Interviewer: What surface does this minibinder cover on the bacterial response regulator Rcp1?

The target is MVSNISRVLLVEDNPAHAKLMMRTLREFGESLDIDHVTDGEAALAYLFRINEFQHKNKLPHLVLLDLRIPKFDGLTVLGRIKQDPVLKQIPVVILTTSDADSDIRGASDRFANSYLVKPIEYVQFVNLMRSVGAYWTKLNQTPSP

The starting binder is SPSSFFSSAYLILAKIIYALATQFLESAGPKNPRARRRVIREADRVLRELAKKNPEARRVYRKFKRFARRYQ

Predicted starting complex, target first:
């Protein structure tokens, strides 16, 4: 009954892209709390409870992370999250326009939970759905004790 | 250990998948009806599976099904 509010940290420097994503994520009601930051320094300050975020008492359930952001770039932010014993448990989904092999490998090497390239063709969309299906819909199948 | 983060993550991901699919179909979208049906089928499959993982994602799945009728 009391708040099962899902929490998202959106890391995106383009204000139009951020507004569109937040509007879409909120479309389905009030079960989602979105905090938005615009650069890598703010993302780390948020996650480590520094500066204006000292009083945040709940971690996000998911970080939605663009790679192309100012200050500390997205791969640096991702690496810092996954190196921390507590923060590494938070799923980090990369959502970016970059399909460069070096960025995909860099995210994989730093243990991103998904890498979502915004599709421009239907084949890219189909491949994206297969990747999501392979990882997220089969990840937590419960074994028998 | 990852259970509480992943329960919410399934819902959030369902919303992201909904956004990507609907924006793709509305903006450029495949003009080929066969390709369009394939896009819808793949998104439906993923959203249906996510709804099994988190019951709140059922609302996202149902809304996607209503949206997709416009493209069938």
């Amino acid at each position: 009954m009391v708040s099962n509010i899902s929490r998202v940290l959106l890391v995106e420097d383009n204000p139009a892209h951020a507004k569109l994503m937040m509007r879409t994520l909120r479309e389905f009601g009030e079960s989602l709390d979105i905090d938005h930051v615009t650069d890598g320094e703010a993302a780390l300050a948020y996650l480590f409870r520094i500066n204006e975020f000292q009083h945040k008492n709940k971690l996000p359930h998911l970080v939605l992370l663009d790679l192309r952001i100012p200050k500390f770039d997205g791969l640096t932010v991702l690496g810092r999250i996954k190196q921390d014993p507590v923060l590494k448990q938070i799923p980090v989904v990369i959502l970016t326009t970059s399909d460069a092999d070096s960025d995909i490998r860099g995210a994989s090497d730093r243990f991103a939970n998904s890498y979502l390239v915004k599709p421009i063709e239907y084949v890219q969309f189909v491949n994206l759905m297969r990747s999501v299906g392979a990882y997220w819909t089969k990840l937590n199948q419960t074994p028998s004790p | 250990s990852p259970s509480s983060f992943f329960s919410s993550a399934y819902l959030i991901l369902a919303k992201i998948i909904y956004a990507l699919a609907t924006q793709f179909l509305e903006s450029a979208g495949p003009k080929n009806p066969r390709a369009r049906r394939r896009v819808i089928r793949e998104a439906d499959r993923v959203l249906r599976e996510l709804a099994k993982k988190n019951p709140e994602a059922r609302r996202v799945y149902r809304k996607f099904k209503r949206f997709a009728r416009r493209y069938q």

Designer: A largely hydrophobic surface, formed by two helical stretches and the strands between them, with polar residues around the rim. The binder's first helix lies along it, flanked by the other two. All structures and binding outcomes here are computed predictions, not measurements.

Interviewer: Each candidate is made from the parent, the best design so far. What comes of A21→P + A43→P + E56→I + V60→I?

Designer: Computed binding goes down sharply, and no reliable pose emerges. Both alanines, in helices 1 and 2, originally touch target F125. Proline probably disrupts those helices, though the two helix 3 replacements may contribute.

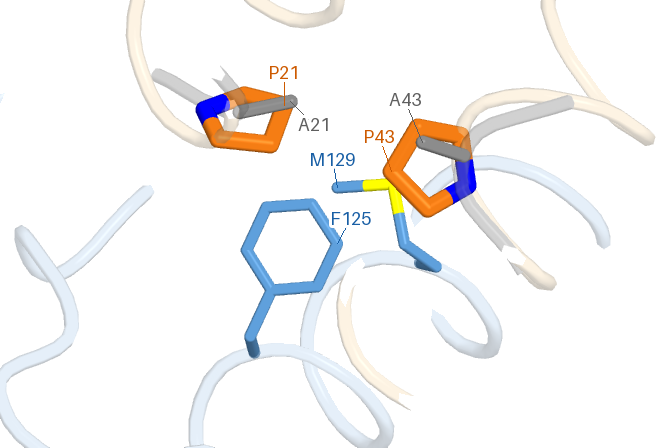
A43→P and A21→P laid onto the parent's pose near target F125 and M129, with old side chains gray, new ones orange and target residues blue. These views use one predicted model apiece and draw its polar contacts as dashes; the text counts only contacts that most of the models share.

Interviewer: And F6→L, early in helix 1?

Designer: It is predicted to impair binding. The phenylalanine rests against target P91 and W136, and with leucine the binder's placement becomes uncertain. The broad ring may fill that space better.

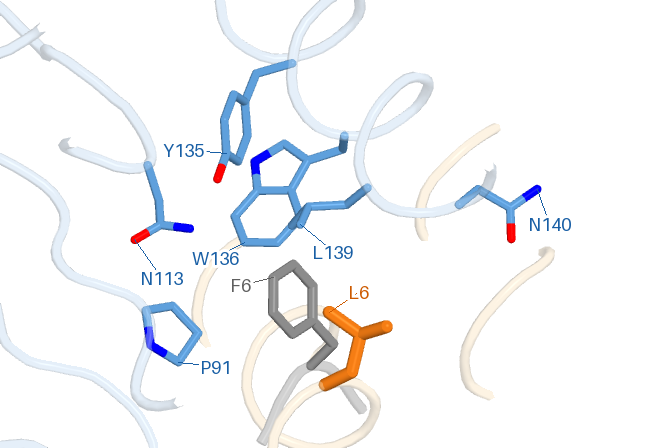
F6→L near target P91, W136 and L139.

Interviewer: What about L20→Y, further along that helix?

Designer: Predicted affinity increases, making this the parent. Leucine only grazes target F125 and L128, whereas tyrosine lies against both and reaches M21 and P119. The larger ring appears to occupy room that leucine leaves empty.

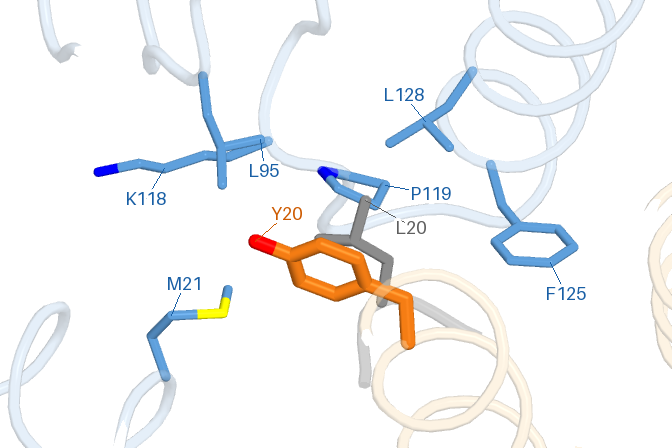
L20→Y among target M21, P119, F125 and L128.

Interviewer: How does L11→F + K15→A fare, both in helix 1?

Designer: The calculation favors it, and both replacements carry forward. Leucine merely brushes target S6, while phenylalanine contacts S6, F28, S31 and L32. Alanine stays against target F28 but gives up lysine's contact with L25 and salt bridge to E30. The added aromatic surface may outweigh those losses, but neither replacement is isolated.

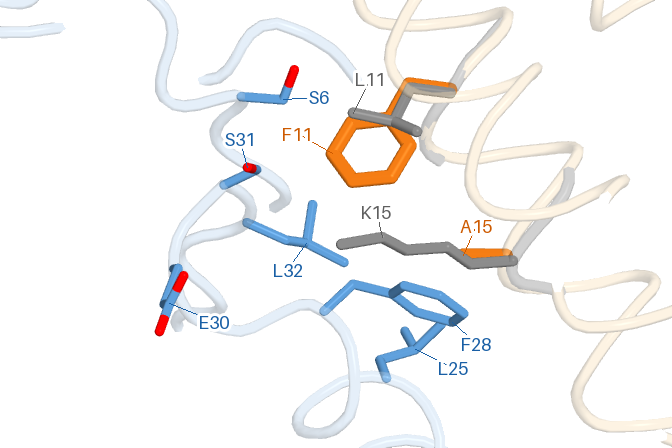
L11→F and K15→A beside target L25, F28, E30 and L32.

Interviewer: What does P2→K + F11→D do?

Designer: Computed binding goes down. Position 2, at the binder's tip, has no lasting contact either way. Aspartate loses the ring's contacts, including target F28 and L32, plausibly because a short, charged side chain prefers water to that oily patch.

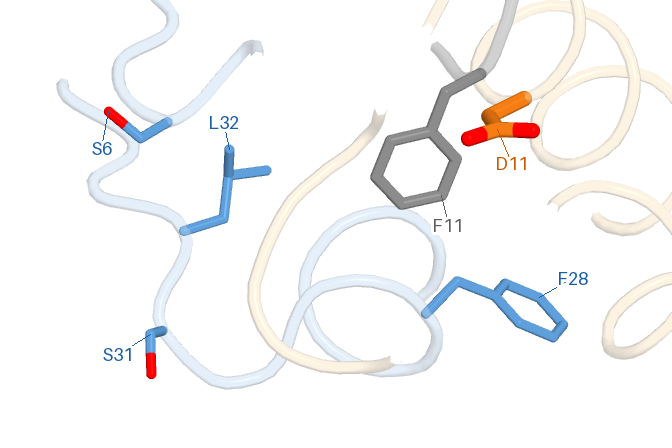
F11→D near target S6, F28, S31 and L32.

Interviewer: And P2→L + F5→Y + A15→R + R45→E?

Designer: Predicted affinity decreases greatly. In helix 1, tyrosine loses phenylalanine's contact with target H61, while arginine reaches L25 and L32 and hydrogen-bonds to the L25 backbone. The other two new residues make no stable contact. Binder F24 also loses target P119, I120 and F125, so local gains may come at a cost further along the helix.

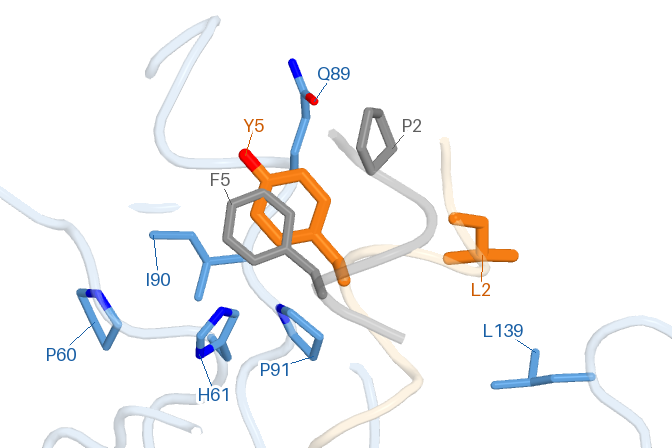
F5→Y and P2→L with target H61, Q89, I90 and P91.

Interviewer: What happens with F5→Y + S8→E + I17→V + Y20→P?

Designer: It is strongly disfavored by the calculation, with no trustworthy pose. It removes the serine that hydrogen-bonds to target S6 and the tyrosine ring beside target P119. Proline within helix 1 is a likely culprit, but all four replacements alter interface residues.

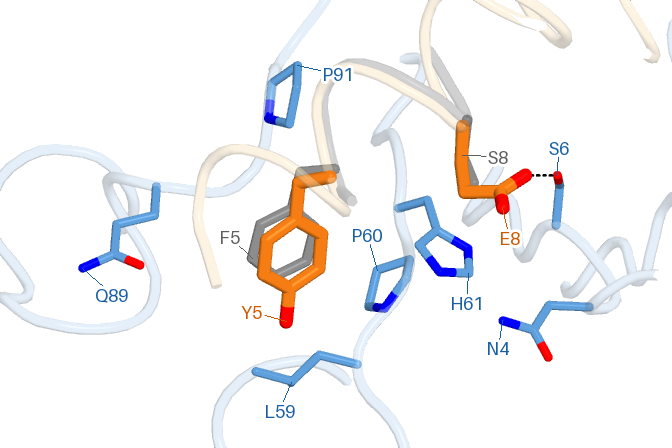
F5→Y and S8→E near target S6, H61 and P91.

Interviewer: How about F5→R + I17→V + Q23→E + V46→L?

Designer: Computed binding falls steeply, and the binder shifts. Arginine retains target P91 but loses H61, Q89 and I90. Binder positions 17 and 46 both move from target M129 to the area around F125, and glutamate 23 meets target W136. With so much rearranged, no single cause stands out.

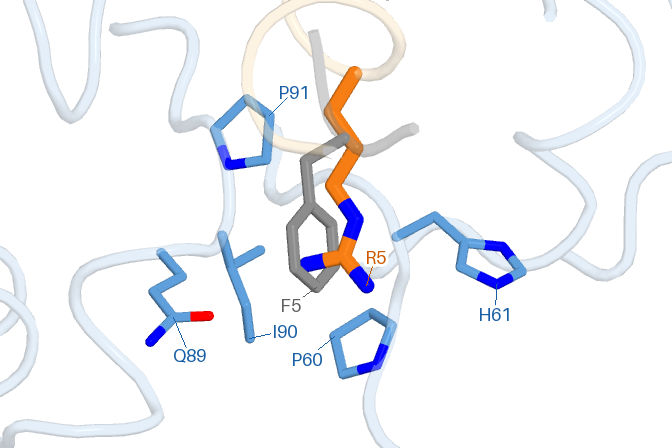
F5→R beside target H61, Q89, I90 and P91.

Interviewer: And R45→E + E56→R, in helices 2 and 3?

Designer: These charge reversals are predicted to be tolerated, with binding about level, so the parent stays. Position 45 goes from marginal contact to nothing lasting. Arginine 56 hydrogen-bonds to target S6 and the backbone of N4 and S31, but glutamate already bonds to S31, so this may be an even trade.

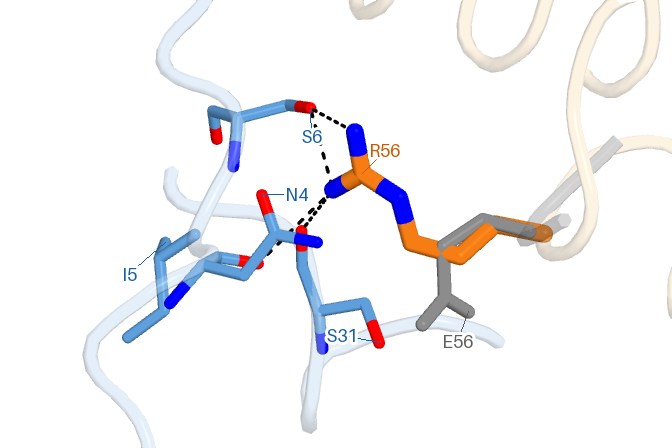
E56→R near target N4, S6 and S31.

Interviewer: What comes of S8→L + Y10→N + E42→M + E56→R?

Designer: The set is predicted to improve binding and becomes the parent. In helix 1, leucine trades a hydrogen bond to target S6 for broader contact that includes V8 and L62, while asparagine hydrogen-bonds to target W136. In helix 2, methionine meets target V126 and M129 as glutamate does, but seems a better match for their nonpolar surfaces. Arginine bonds to the target backbone at E30 and S31. The credit belongs to the set.

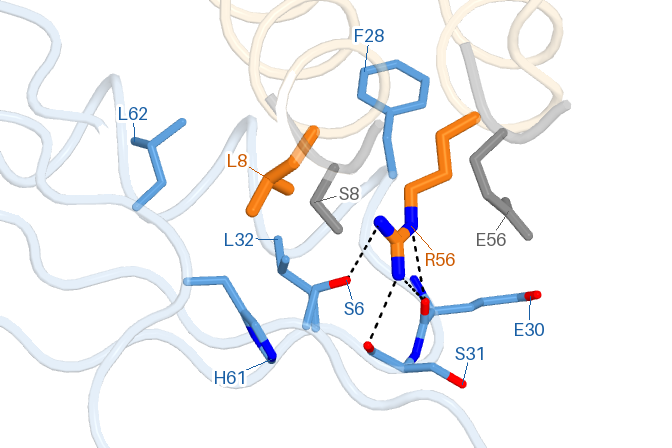
S8→L and E56→R with target S6, E30, S31, H61 and L62.

Interviewer: What about F5→L + L8→Y + L13→F + Y20→I, all in helix 1?

Designer: That is predicted to be very damaging, leaving no dependable pose. New rings might crowd the sites where the leucines meet target V8, L62 and V132, while positions 5 and 20 lose their aromatic surfaces.

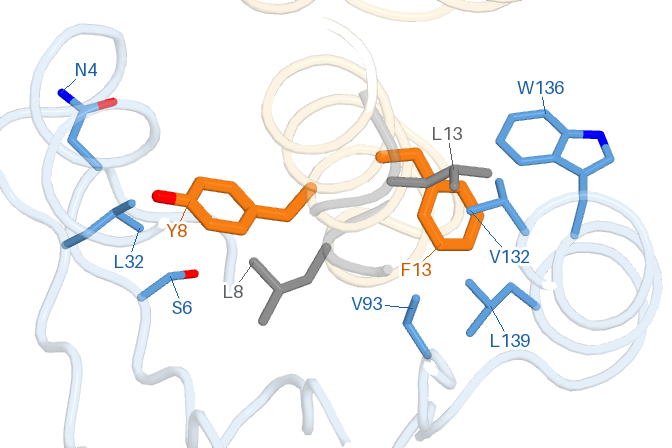
L8→Y and L13→F near target S6, V132 and W136.

Interviewer: And F5→M + A19→Q + R56→E + R59→S?

Designer: Predicted affinity drops markedly. Methionine keeps contact with target P91, and glutamine adds a hydrogen bond to T24. However, helix 3 loses both arginines' bonds to the target backbone at E27, F28, E30 and S31, which may loosen that edge.

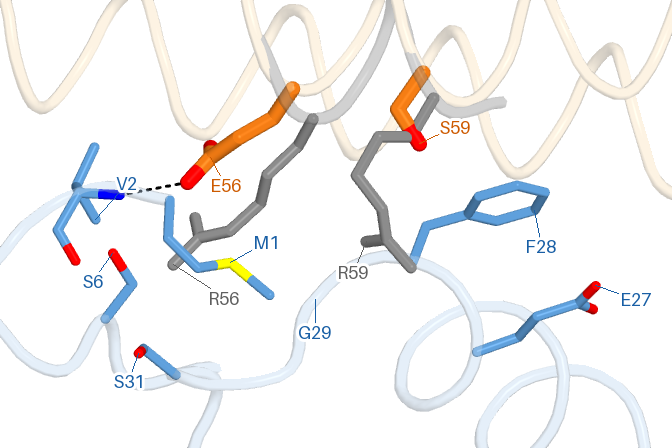
R56→E and R59→S beside target E27, F28 and S31.

Interviewer: How does Y20→L + V39→A fare?

Designer: Computed binding goes far down. Leucine keeps target P119 and touches L128, but loses target L20 and I120. In helix 2, alanine no longer reaches target Y122. The earlier advantage of tyrosine alone suggests that its removal explains at least part of this.

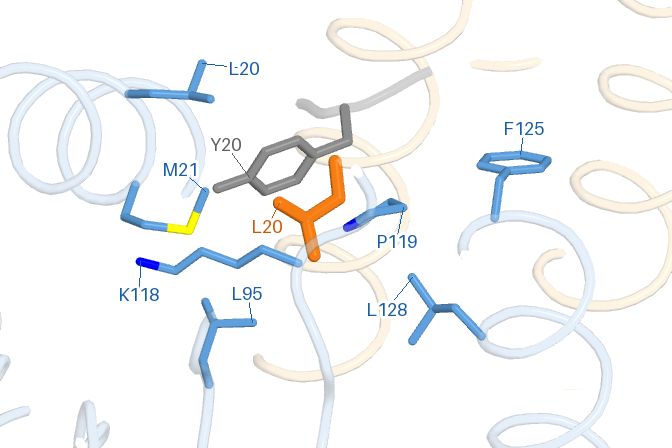
Y20→L among target L20, P119, F125 and L128.

Interviewer: What does L50→E + V60→H do?

Designer: The calculation disfavors it, and the binder adopts another pose. Position 50 in helix 2 loses target W136, while position 60 in helix 3 leaves target F28 for Y135 and L139. These two nonpolar side chains may help set the binder's orientation.

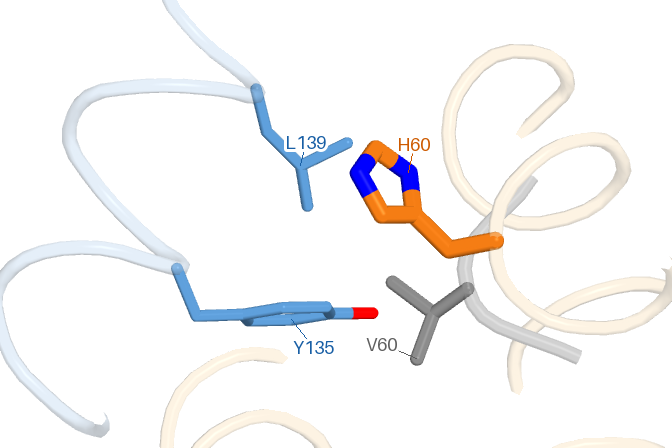
V60→H near target Y135 and L139, with the parent laid onto the new pose.

Interviewer: And F11→H alone?

Designer: It is predicted to impair binding severely. Histidine keeps target L32 and hydrogen-bonds to the F28 backbone, but loses phenylalanine's packing against L25, F28 and G29. Together with the leucine and aspartate results, this suggests the site needs both bulk and hydrophobicity.

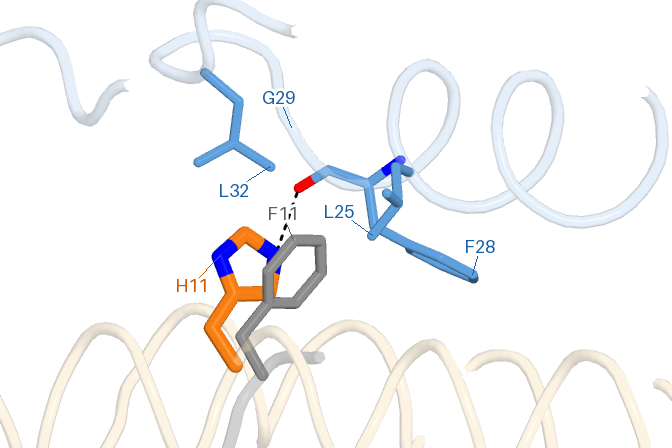
F11→H beside target L25, F28, G29 and L32.

Interviewer: What happens with N10→M + E49→D?

Designer: Predicted affinity is essentially unchanged, and the parent stays. Methionine touches target W136 without asparagine's hydrogen bond, so that bond seems dispensable. Neither acidic residue at position 49 in helix 2 consistently reaches the target.

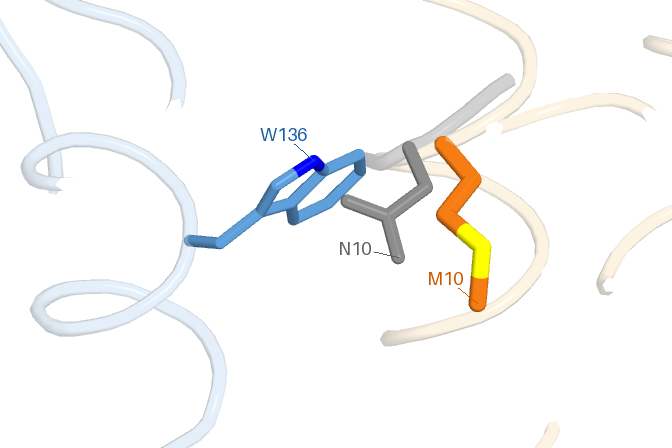
N10→M beside target W136.

Interviewer: How about A21→L?

Designer: It is predicted to be tolerated, without a gain, and is not carried forward. Either side chain meets target F125, so the extra bulk apparently finds no new partner.

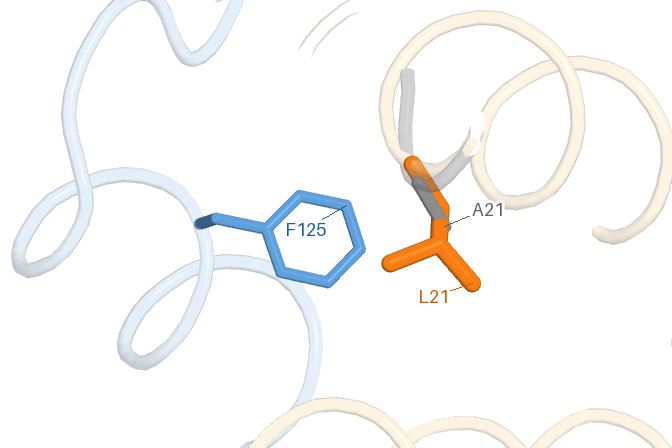
A21→L beside target F125.

Interviewer: And Q23→V, in helix 1?

Designer: Computed binding goes down. Valine contacts target L20 more fully than glutamine, so the local contact does not explain the decline. Other helix 1 contacts rearrange, and valine's weaker preference for helices might contribute.

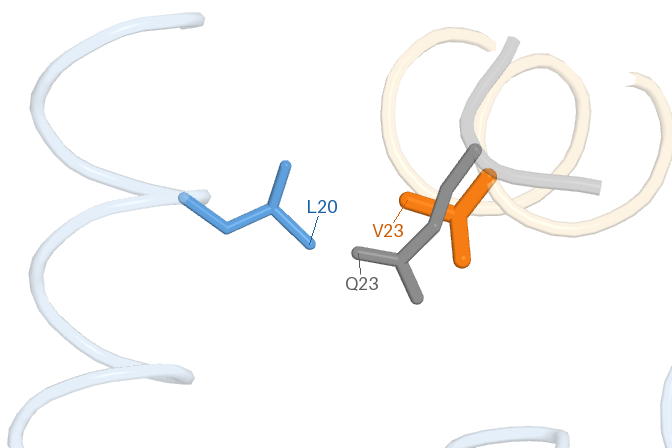
Q23→V beside target L20.

Interviewer: What about Y18→L, in the same helix?

Designer: Predicted affinity decreases sharply. Both residues touch target F28, though a ring may fit against it better. Binder I16 loses target P119 and binder Y20 loses I120, but those losses also accompany the tolerated A21→L, so the contacts leave the size of the drop unexplained.

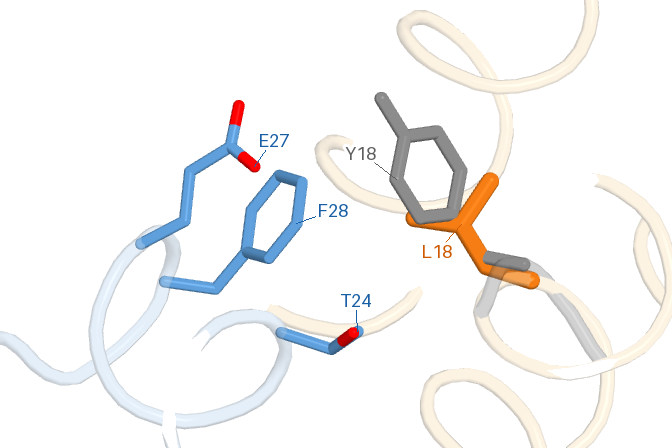
Y18→L near target T24, E27 and F28.

Interviewer: Which design comes out best overall?

Designer: The one carrying S8→L + Y10→N + L11→F + K15→A + L20→Y + E42→M + E56→R. Its computed binding is far better than the starting binder's, and its interface is confidently predicted.

Its sequence is SPSSFFSLANFILAAIIYAYATQFLESAGPKNPRARRRVIRMADRVLRELAKKNPRARRVYRKFKRFARRYQ

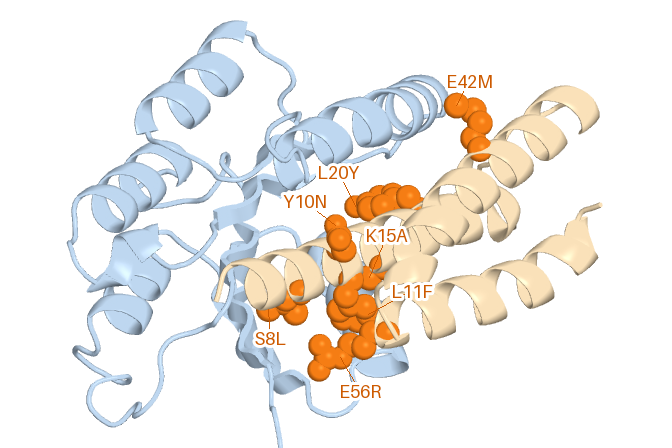
The final complex, with the target pale blue, the binder pale orange and side chains that differ from the start as orange spheres.

Interviewer: So what does this target want from a binder?

Designer: The predictions favor an unbroken first helix with a broad hydrophobic face. The clearest preferences are aromatic: phenylalanine at binder position 11 against target L25, F28 and L32, tyrosine at 18 against target F28, and tyrosine at 20 beside target P119 and I120. Phenylalanine is also preferred to leucine at 6. Aliphatic residues at binder positions 8, 12, 13, 16 and 17, along with F24, complete that face, although their individual contributions are unresolved.

On the flanks, the favored design sets nonpolar helix 2 residues at 39, 42, 46 and 50 along the target helix from Y122 to W136. Helix 3 offers arginines at 56 and 59 to the target backbone and valine at 60 to target F28. Binder positions 10, 21, 45 and 49 allow some variation.

The predictions argue against prolines within the helices, polar or charged residues at 11, leucine at 18 or 20, and valine at 23. They also caution against giving up well-fitted hydrophobic contact just to gain a hydrogen bond.